Nanobody variants against a WGR domain-containing protein

The target was a WGR domain-containing protein from Pseudomonadaceae.

Target sequence: MSQTLCLNRQCLGLVTRIECIIRPLSGGNGLWTLLCAAGIDAGQPTAIKAQGPFHGPREAESVLKAIAENLYGQGYAVSESPSIWQLHMLAELRKVNANQSRYLSGWGVKS

Starting nanobody, numbered sequentially along the chain: QVQLVETGGGLVQPGGSLRLSCTASGFTFSDDYDNWVRQAPGKGLEWLSSISVRDGRTLYADSVKGRFTISRDNAKNTLYLQMNSLQPDDTAVYFCAKLVFVPFGGTYEYWGQGTQVTVSS

Here is the predicted structure of the unmutated complex.
């Protein structure tokens, strides 16, 4: 529930938007990432980034809380609208996981 | 510092055309979104069009779609607005503005001084 944040701000006579989500990385290793999409509240996001890895969702939530406090200071407020960029952020997560999987496969992990 | 300077405004008759330019100096980010915004006399700001510096994708307000065209010359760091079929209610000060999106860090805006466009018989 609290692992998603959607924020809006009035800017230039239009609305800017920032969305963040917290997700586990693939591979069952207990690692997590924080994804953020930013842009105009229409169409596609202008920028997407991932930050991590984190050792559990609580560490990622603590970082997101600090980020949210800074964004509130810039005039962002929580949006009651549902996420419009979840699929874009999940596409970025797949890219992160693809790079993670390459590193893990290079180690020759055995069970 | 980013500085933005608009040129190309003036007086034009109804049905006429103008091309506005906005030259940026200072730093450039790949996640910038360049914008045209206008303010008619006694009214608030009206967003008109945006272009992504990274991939060139464009957005238009319904009020100008089909009449206005946004473009960039990346080599000259210059933003353009081609305005066709101008009518008296297009009379306004036209601003260029740069939005810089920093995921996790926020959104920052930079403004030009504006250029006057007057559409009158």
């Amino acid at each position: 529930m609290s692992q998603t944040l959607c924020l809006n701000r009035q800017c230039l006579g239009l609305v800017t938007r920032i969305e963040c989500i917290i997700r586990p990385l693939s591979g069952g290793n207990g690692l997590w990432t924080l994804l953020c999409a930013a842009g105009i509240d229409a169409g596609q996001p202008t920028a997407i980034k991932a930050q991590g890895p984190f050792h559990g969702p609580r560490e990622a939530e603590s970082v997101l809380k600090a980020i949210a406090e800074n964004l509130y200071g810039q005039g962002y407020a929580v949006s009651e609208s549902p996420s419009i960029w979840q699929l874009h952020m999940l596409a970025e997560l797949r890219k992160v996981n693809a790079n993670q999987s390459r590193y893990l496969s290079g180690w020759g992990v055995k069970s | 510092q980013v500085q933005l300077v608009e040129t190309g405004g003036g007086l034009v008759q109804p049905g006429g055309s103008l091309r506005l330019s906005c030259t940026a100096s200072g730093f450039t980010f790949s996640d910038d979104y360049d914008n045209w915004v206008r303010q008619a006399p006694g009214k608030g700001l009206e967003w008109l069009s945006s272009i992504s510096v990274r991939d060139g994708r464009t957005l238009y307000a319904d009020s100008v779609k089909g009449r206005f065209t946004i473009s960039r010359d990346n080599a000259k760091n210059t933003l353009y607005l081609q305005m066709n079929s101008l009518q008296p209610d297009d009379t306004a000060v036209y601003f260029c503005a740069k939005l810089v999106f920093v995921p996790f860090g926020g959104t920052y805006e930079y403004w030009g001084q504006g250029t006057q466009v007057t559409v009158s018989s």

Every structure and binding effect described here was predicted by computation, not measured.

Trial 1. Leu99Arg+Pro103Ala changed the binder's CDR3, where Leu99 touched target Leu12 and Ile40, and Pro103 touched target Cys36, Ala47 and Lys49. The variant ranked far lower than the start. No reliable complex emerged; placing a charge against nonpolar residues may have contributed.

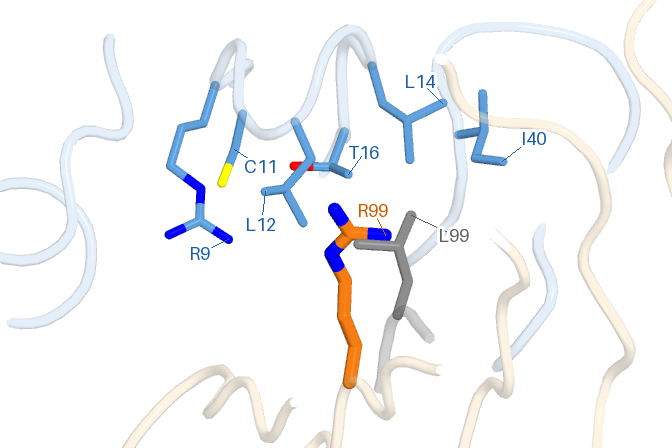
Leu99Arg near target Leu12 and Ile40, with the old side chain gray, the new one orange and target residues blue. The close-ups each come from a single predicted structure, whose polar contacts are dashed; a bond that most other predictions lack is treated as absent in the text.

Trial 2. Pro103Leu alone replaced the proline lying against target Cys36, Ala47 and Lys49. It ranked lower than the start. Leucine kept those partners and added target Ile48, but binder Phe104 lost target Leu35 and Ala50, suggesting that proline's rigid ring positioned its neighbor.

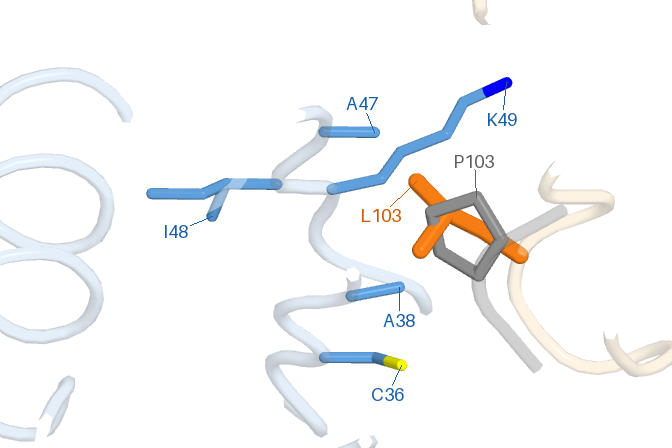
Pro103Leu beside target Cys36, Ala47, Ile48 and Lys49.

Trial 3. Ser50Arg+Leu99Arg+Tyr108His altered a CDR2 serine grazing target Ile40, the leucine on target Leu12 and Ile40, and a CDR3 tyrosine grazing target Gln74. It ranked far below the start. Its placement was uncertain, as in trial 1, making the shared Arg99 a suspect.

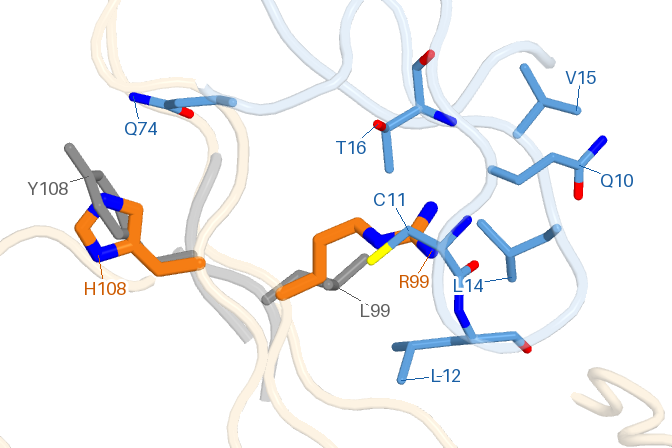
Leu99Arg and Tyr108His, overlaid on the earlier pose, near target Leu12 and Gln74.

Trial 4. Gly106Met added a side chain where CDR3 skimmed target Ile18, Leu71 and Gln74. The ranking fell. Methionine rested on Gln74, while the backbones of binder Gly105 and Thr107 lost hydrogen bonds to target Asn70 and Arg9, respectively. The bulk probably displaced the loop.

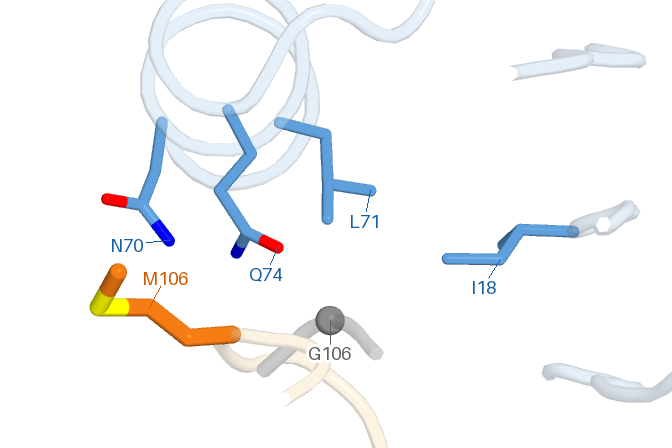
Gly106Met beside target Ile18, Asn70, Leu71 and Gln74.

Trial 5. Phe101Tyr added a hydroxyl to the CDR3 ring covering target Thr16, Ala38, Gly39 and Thr46. This ranked lower than the start. Tyrosine kept those contacts, but binder Gly105 and Thr107 lost backbone hydrogen bonds to target Asn70 and Gln74, respectively, perhaps because the loop shifted to fit the hydroxyl.

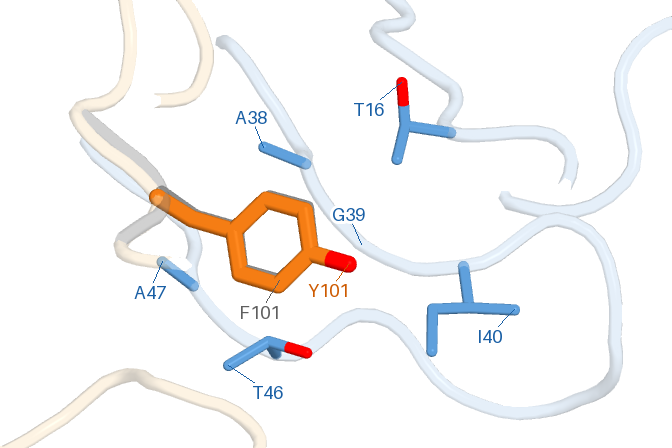
Phe101Tyr against target Thr16, Ala38, Gly39 and Thr46.

Trial 6. Leu99Val+Val102Phe shortened the residue on target Leu12 and Ile40 and enlarged a CDR3 residue with no stable contact. The pair ranked higher and became the running best. Val99 met target Cys11 and Leu12, Phe102 brushed target Ile18, and binder Pro103 gained target Ala38. Either mutation could have improved the nonpolar fit.

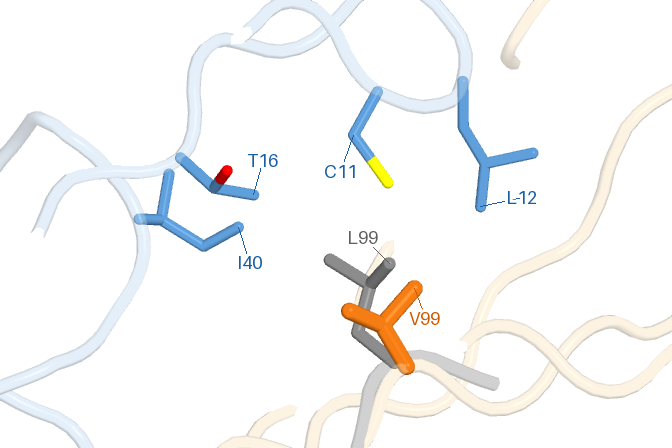
Leu99Val near target Cys11, Leu12 and Ile40.

Trial 7. Asp32Ala removed a CDR1 charge in slight contact with target Thr46. The variant ranked above the running best and replaced it. Alanine touched Thr46 just as lightly, so contacts did not explain the gain; sparing a carboxylate the loss of surrounding water was one possibility.

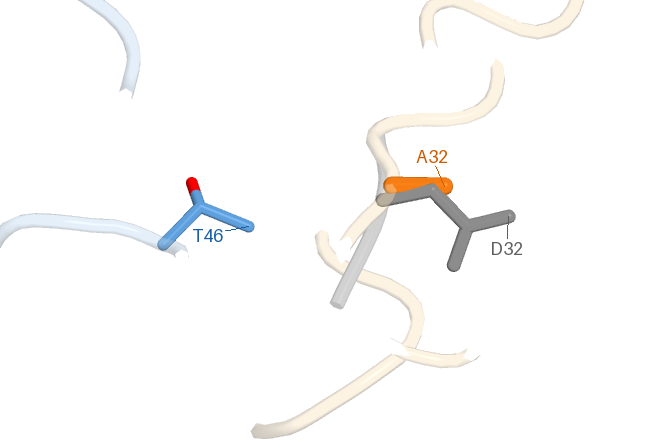
Asp32Ala beside target Thr46.

Trial 8. Asp31Gly+Tyr33His changed CDR1, where Asp31 lay on target Ala47 and Tyr33 on target Ile40 and Thr46. The result ranked lower. His33 kept both partners and hydrogen-bonded to Thr46, but Gly31 made only glancing contact and binder Val99 lost target Leu12. Reduced packing may have outweighed the new bond.

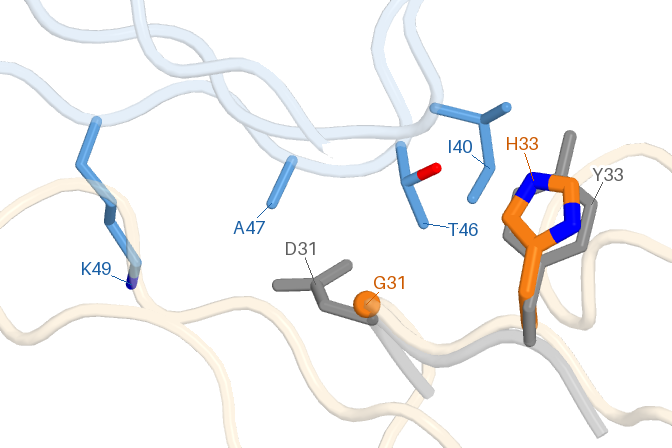
Tyr33His and Asp31Gly near target Ile40, Thr46 and Ala47.

Trial 9. Arg54Tyr+Phe101Ser+Pro103Met replaced a CDR2 arginine hydrogen-bonded to the backbone of target Thr46, plus two CDR3 residues covering a target patch that included Thr16, Cys36, Ala38 and Ile40. It ranked far lower than the running best. No dependable binding mode was predicted, plausibly because CDR3 lost both aromatic bulk and rigidity.

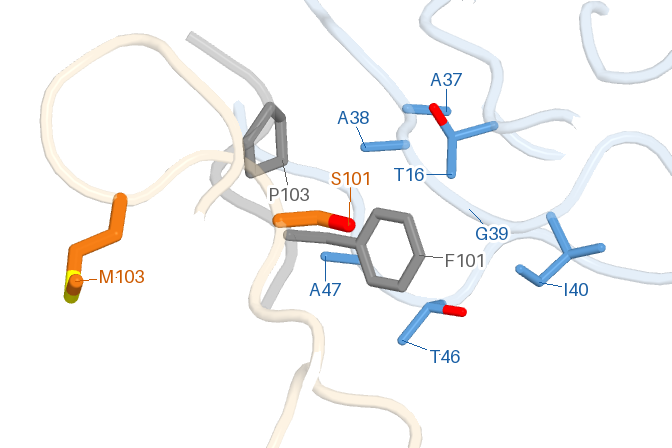
Pro103Met and Phe101Ser, overlaid on the earlier pose, near target Thr16, Ala38 and Ala47.

Trial 10. Phe101Gln put an amide in place of the ring spanning target Thr16, Ala38, Gly39, Ile40 and Thr46. A lower ranking followed. Glutamine retained only Gly39, hydrogen-bonding to its backbone, and binder Val99 lost target Leu12. A polar bond apparently could not replace broad coverage of these strands.

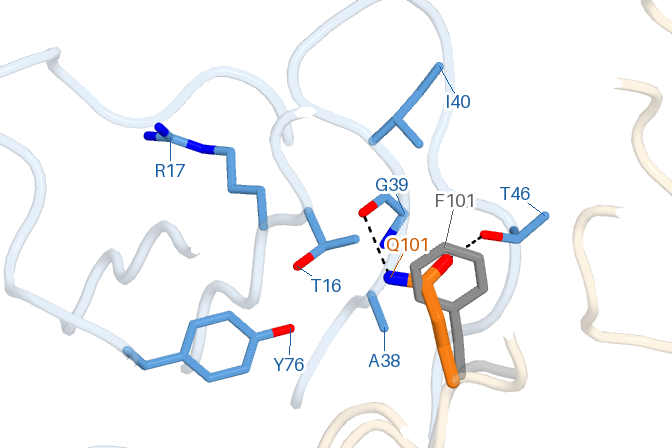
Phe101Gln near target Thr16, Ala38, Gly39 and Ile40.

Trial 11. Tyr33Trp+Gly106Glu enlarged the ring on target Ile40 and Thr46 and the glycine skimming target Ile18, Leu71 and Gln74. Together they ranked far lower. Trp33 kept its partners and hydrogen-bonded to Thr46, while Glu106 leaned on Gln74. Binder Gly105 lost its bond to target Asn70, as in trial 4, suggesting that crowding at binder position 106 was again involved.

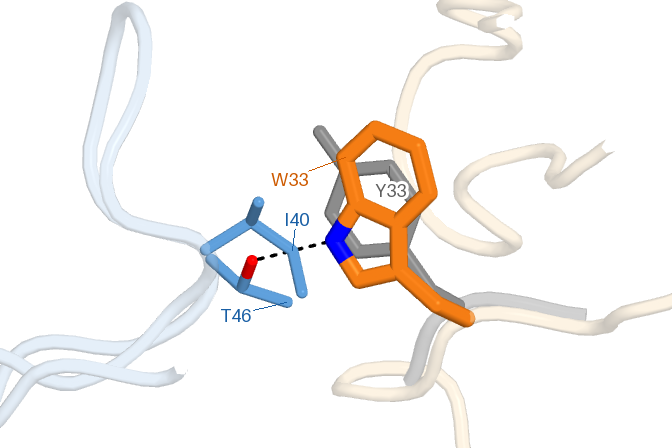
Tyr33Trp against target Ile40 and Thr46.

Trial 12. Tyr33Leu+Phe104Tyr changed the CDR1 ring on target Ile40 and Thr46 and the CDR3 ring among target Leu34, Cys36, Lys49, Ala50, Gln51 and Ile67. The design ranked far below the running best. Leu33 lost Thr46, while Tyr104 hydrogen-bonded to the target backbone from Lys49 to Gln51. Thinner CDR1 packing or the cost of burying a hydroxyl could have been responsible.

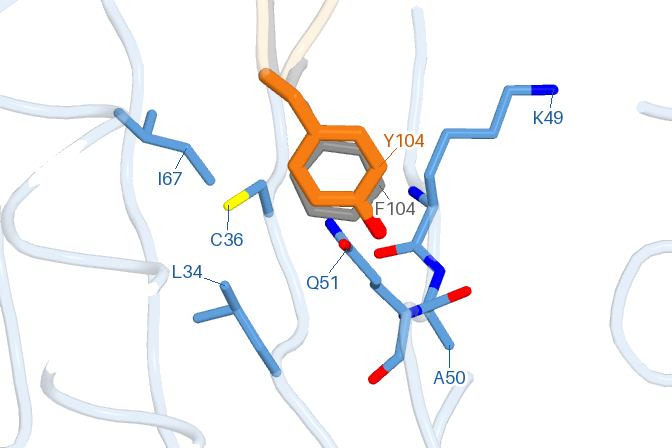
Phe104Tyr among target Leu34, Cys36, Lys49, Gln51 and Ile67.

Trial 13. Asp31Leu+Phe104Gln replaced the aspartate on target Ala47 and the ring beside target Leu34, Cys36 and Ile67. This combination ranked lower. Leu31 still touched Ala47, whereas Gln104 lost target Leu34 and Ala50. Poorer filling of that largely nonpolar site seemed the likelier cause, although neither mutation was tested alone.

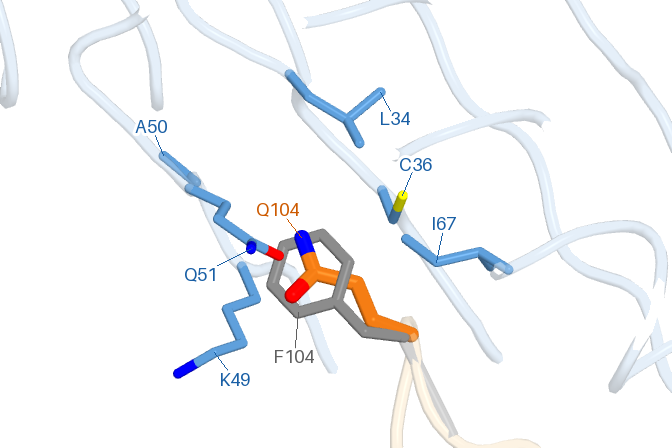
Phe104Gln among target Leu34, Cys36, Ala50 and Ile67.

Trial 14. Ala32Val+Tyr33Trp+Val99Ile enlarged the alanine grazing target Thr46, the ring on target Ile40 and Thr46, and the valine on target Cys11 and Leu12. It ranked higher, and all three mutations were carried forward. Those contacts persisted, and binder Trp33, Arg57 and Thr107 gained hydrogen bonds to target Thr46, the Gln44 backbone and Arg9, respectively. The fit may have become snugger, but no single mutation could be credited.

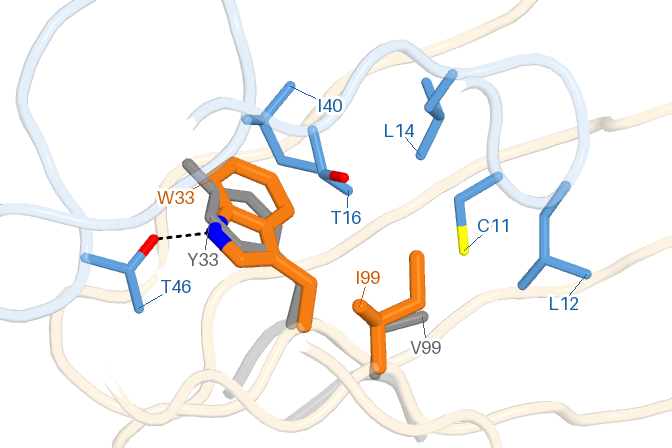
Val99Ile and Tyr33Trp near target Cys11, Leu12, Ile40 and Thr46.

Trial 15. Phe101Gly removed the side chain covering target Thr16, Ala38, Gly39, Ile40 and Thr46. The variant ranked far lower than the new running best. Glycine only brushed target Ala38 and Ala47, and binder Asn35 lost target Leu12. The mutation probably left a gap and loosened the loop.

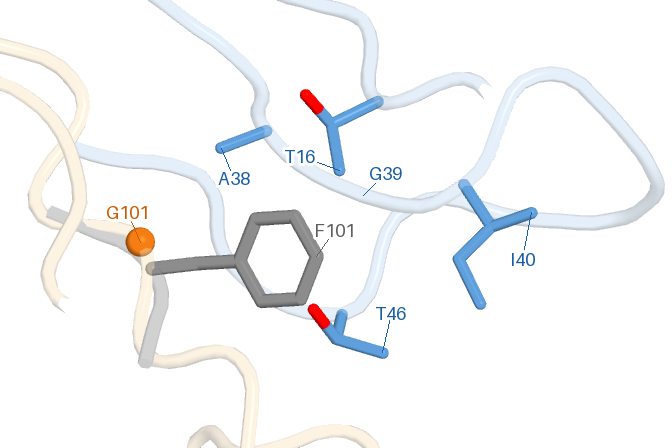
Phe101Gly near target Thr16, Ala38, Gly39, Ile40 and Thr46.

Trial 16. Val32Thr+Phe101Ile altered the valine lightly touching target Thr46 and the ring reaching from target Thr16 to Thr46. These mutations lowered the ranking. Thr32 had no lasting contact, and Ile101 gained target Ile18 but lost Ile40 and Thr46. Binder Trp33 also lost its hydrogen bond. A branched chain may have covered the strands less well than a flat ring.

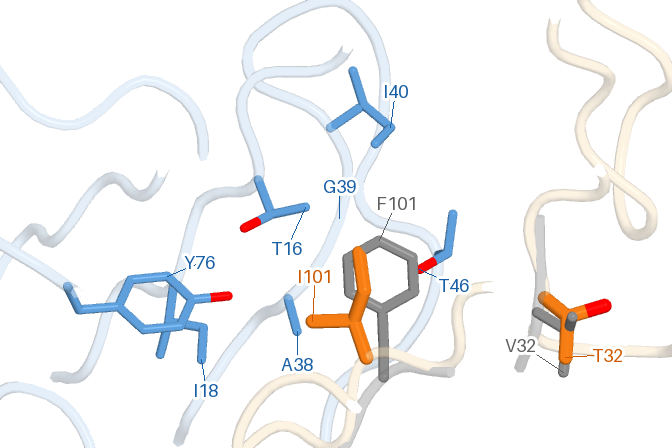
Phe101Ile and Val32Thr near target Ile18, Ala38, Ile40 and Thr46.

Trial 17. Arg54Ser+Pro103Ile replaced an arginine that now only grazed target Thr46 and the proline on target Cys36, Ala38 and Ala47 through Lys49. It ranked below the running best. Ser54 still grazed Thr46, but Ile103 lost Ala38 and binder Phe101 lost target Ile40. As in trial 2, proline appeared to help seat a nearby ring.

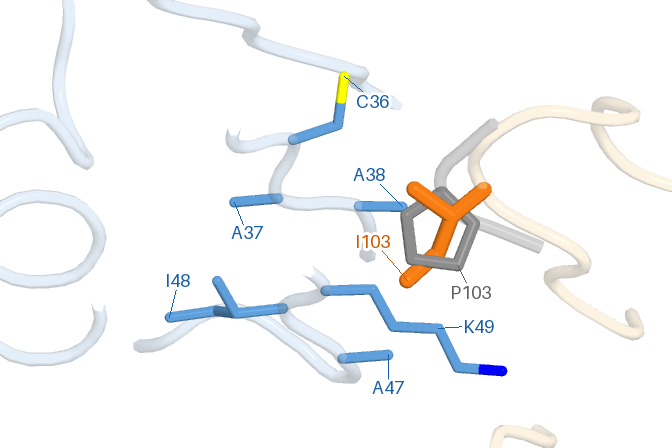
Pro103Ile beside target Cys36, Ala38, Ala47 and Lys49.

Trial 18. Asn35Asp+Phe101Val+Thr107Ala changed a CDR1 asparagine on target Leu12, the ring over the target strands, and a CDR3 threonine hydrogen-bonded to target Arg9, Tyr76 and Gln74. The ranking dropped sharply. Asp35 only brushed target Leu14, and Val101 missed target Ile40 and Thr46. Ala107 touched target Thr16 and kept the backbone bond to Gln74, but lost the other two. These losses probably added up.

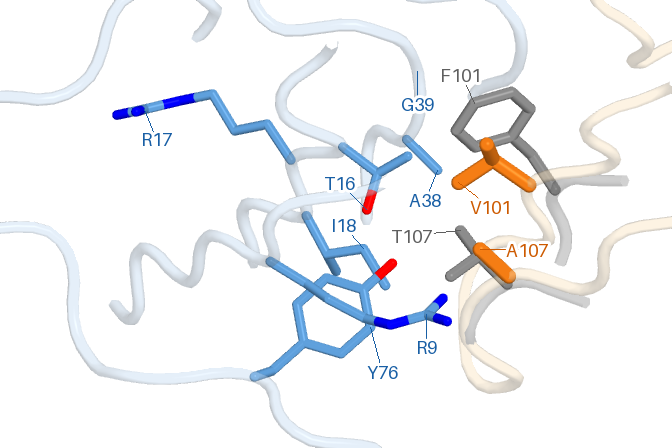
Phe101Val and Thr107Ala near target Arg9, Thr16, Ala38 and Tyr76.

The overall best was the design from trial 14, which carried Asp32Val+Tyr33Trp+Leu99Ile+Val102Phe and ranked far higher than the start.

Final sequence: QVQLVETGGGLVQPGGSLRLSCTASGFTFSDVWDNWVRQAPGKGLEWLSSISVRDGRTLYADSVKGRFTISRDNAKNTLYLQMNSLQPDDTAVYFCAKIVFFPFGGTYEYWGQGTQVTVSS

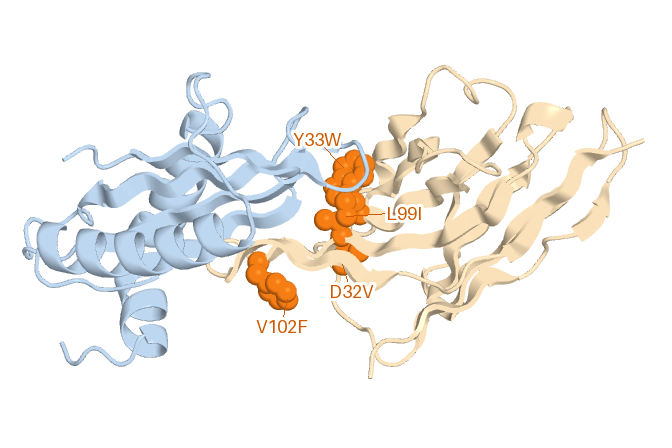
The final complex, with the target pale blue, the binder pale orange and side chains differing from the start as orange spheres.

The predictions favored an interface carried by binder CDR3: Phe101 across the target strands around Ala38, a rigid Pro103 beside it, and Phe104 against target Leu34, Cys36 and Ile67. Glycine at binder position 106 seemed to let Gly105 and Thr107 hydrogen-bond to the target helix at Asn70 and Gln74, while binder Glu109 formed a salt bridge with target Arg9.

Around this core, they favored a branched nonpolar residue at binder position 99 against target Cys11 and Leu12, a large aromatic at binder position 33 against target Ile40 and Thr46, and a small nonpolar residue at binder position 32. Only the last preference was isolated by a single mutation. They disfavored binders with arginine at 99, a large side chain at 106, or any tested replacement of Phe101, Pro103 or Phe104, even when it added hydrogen bonds.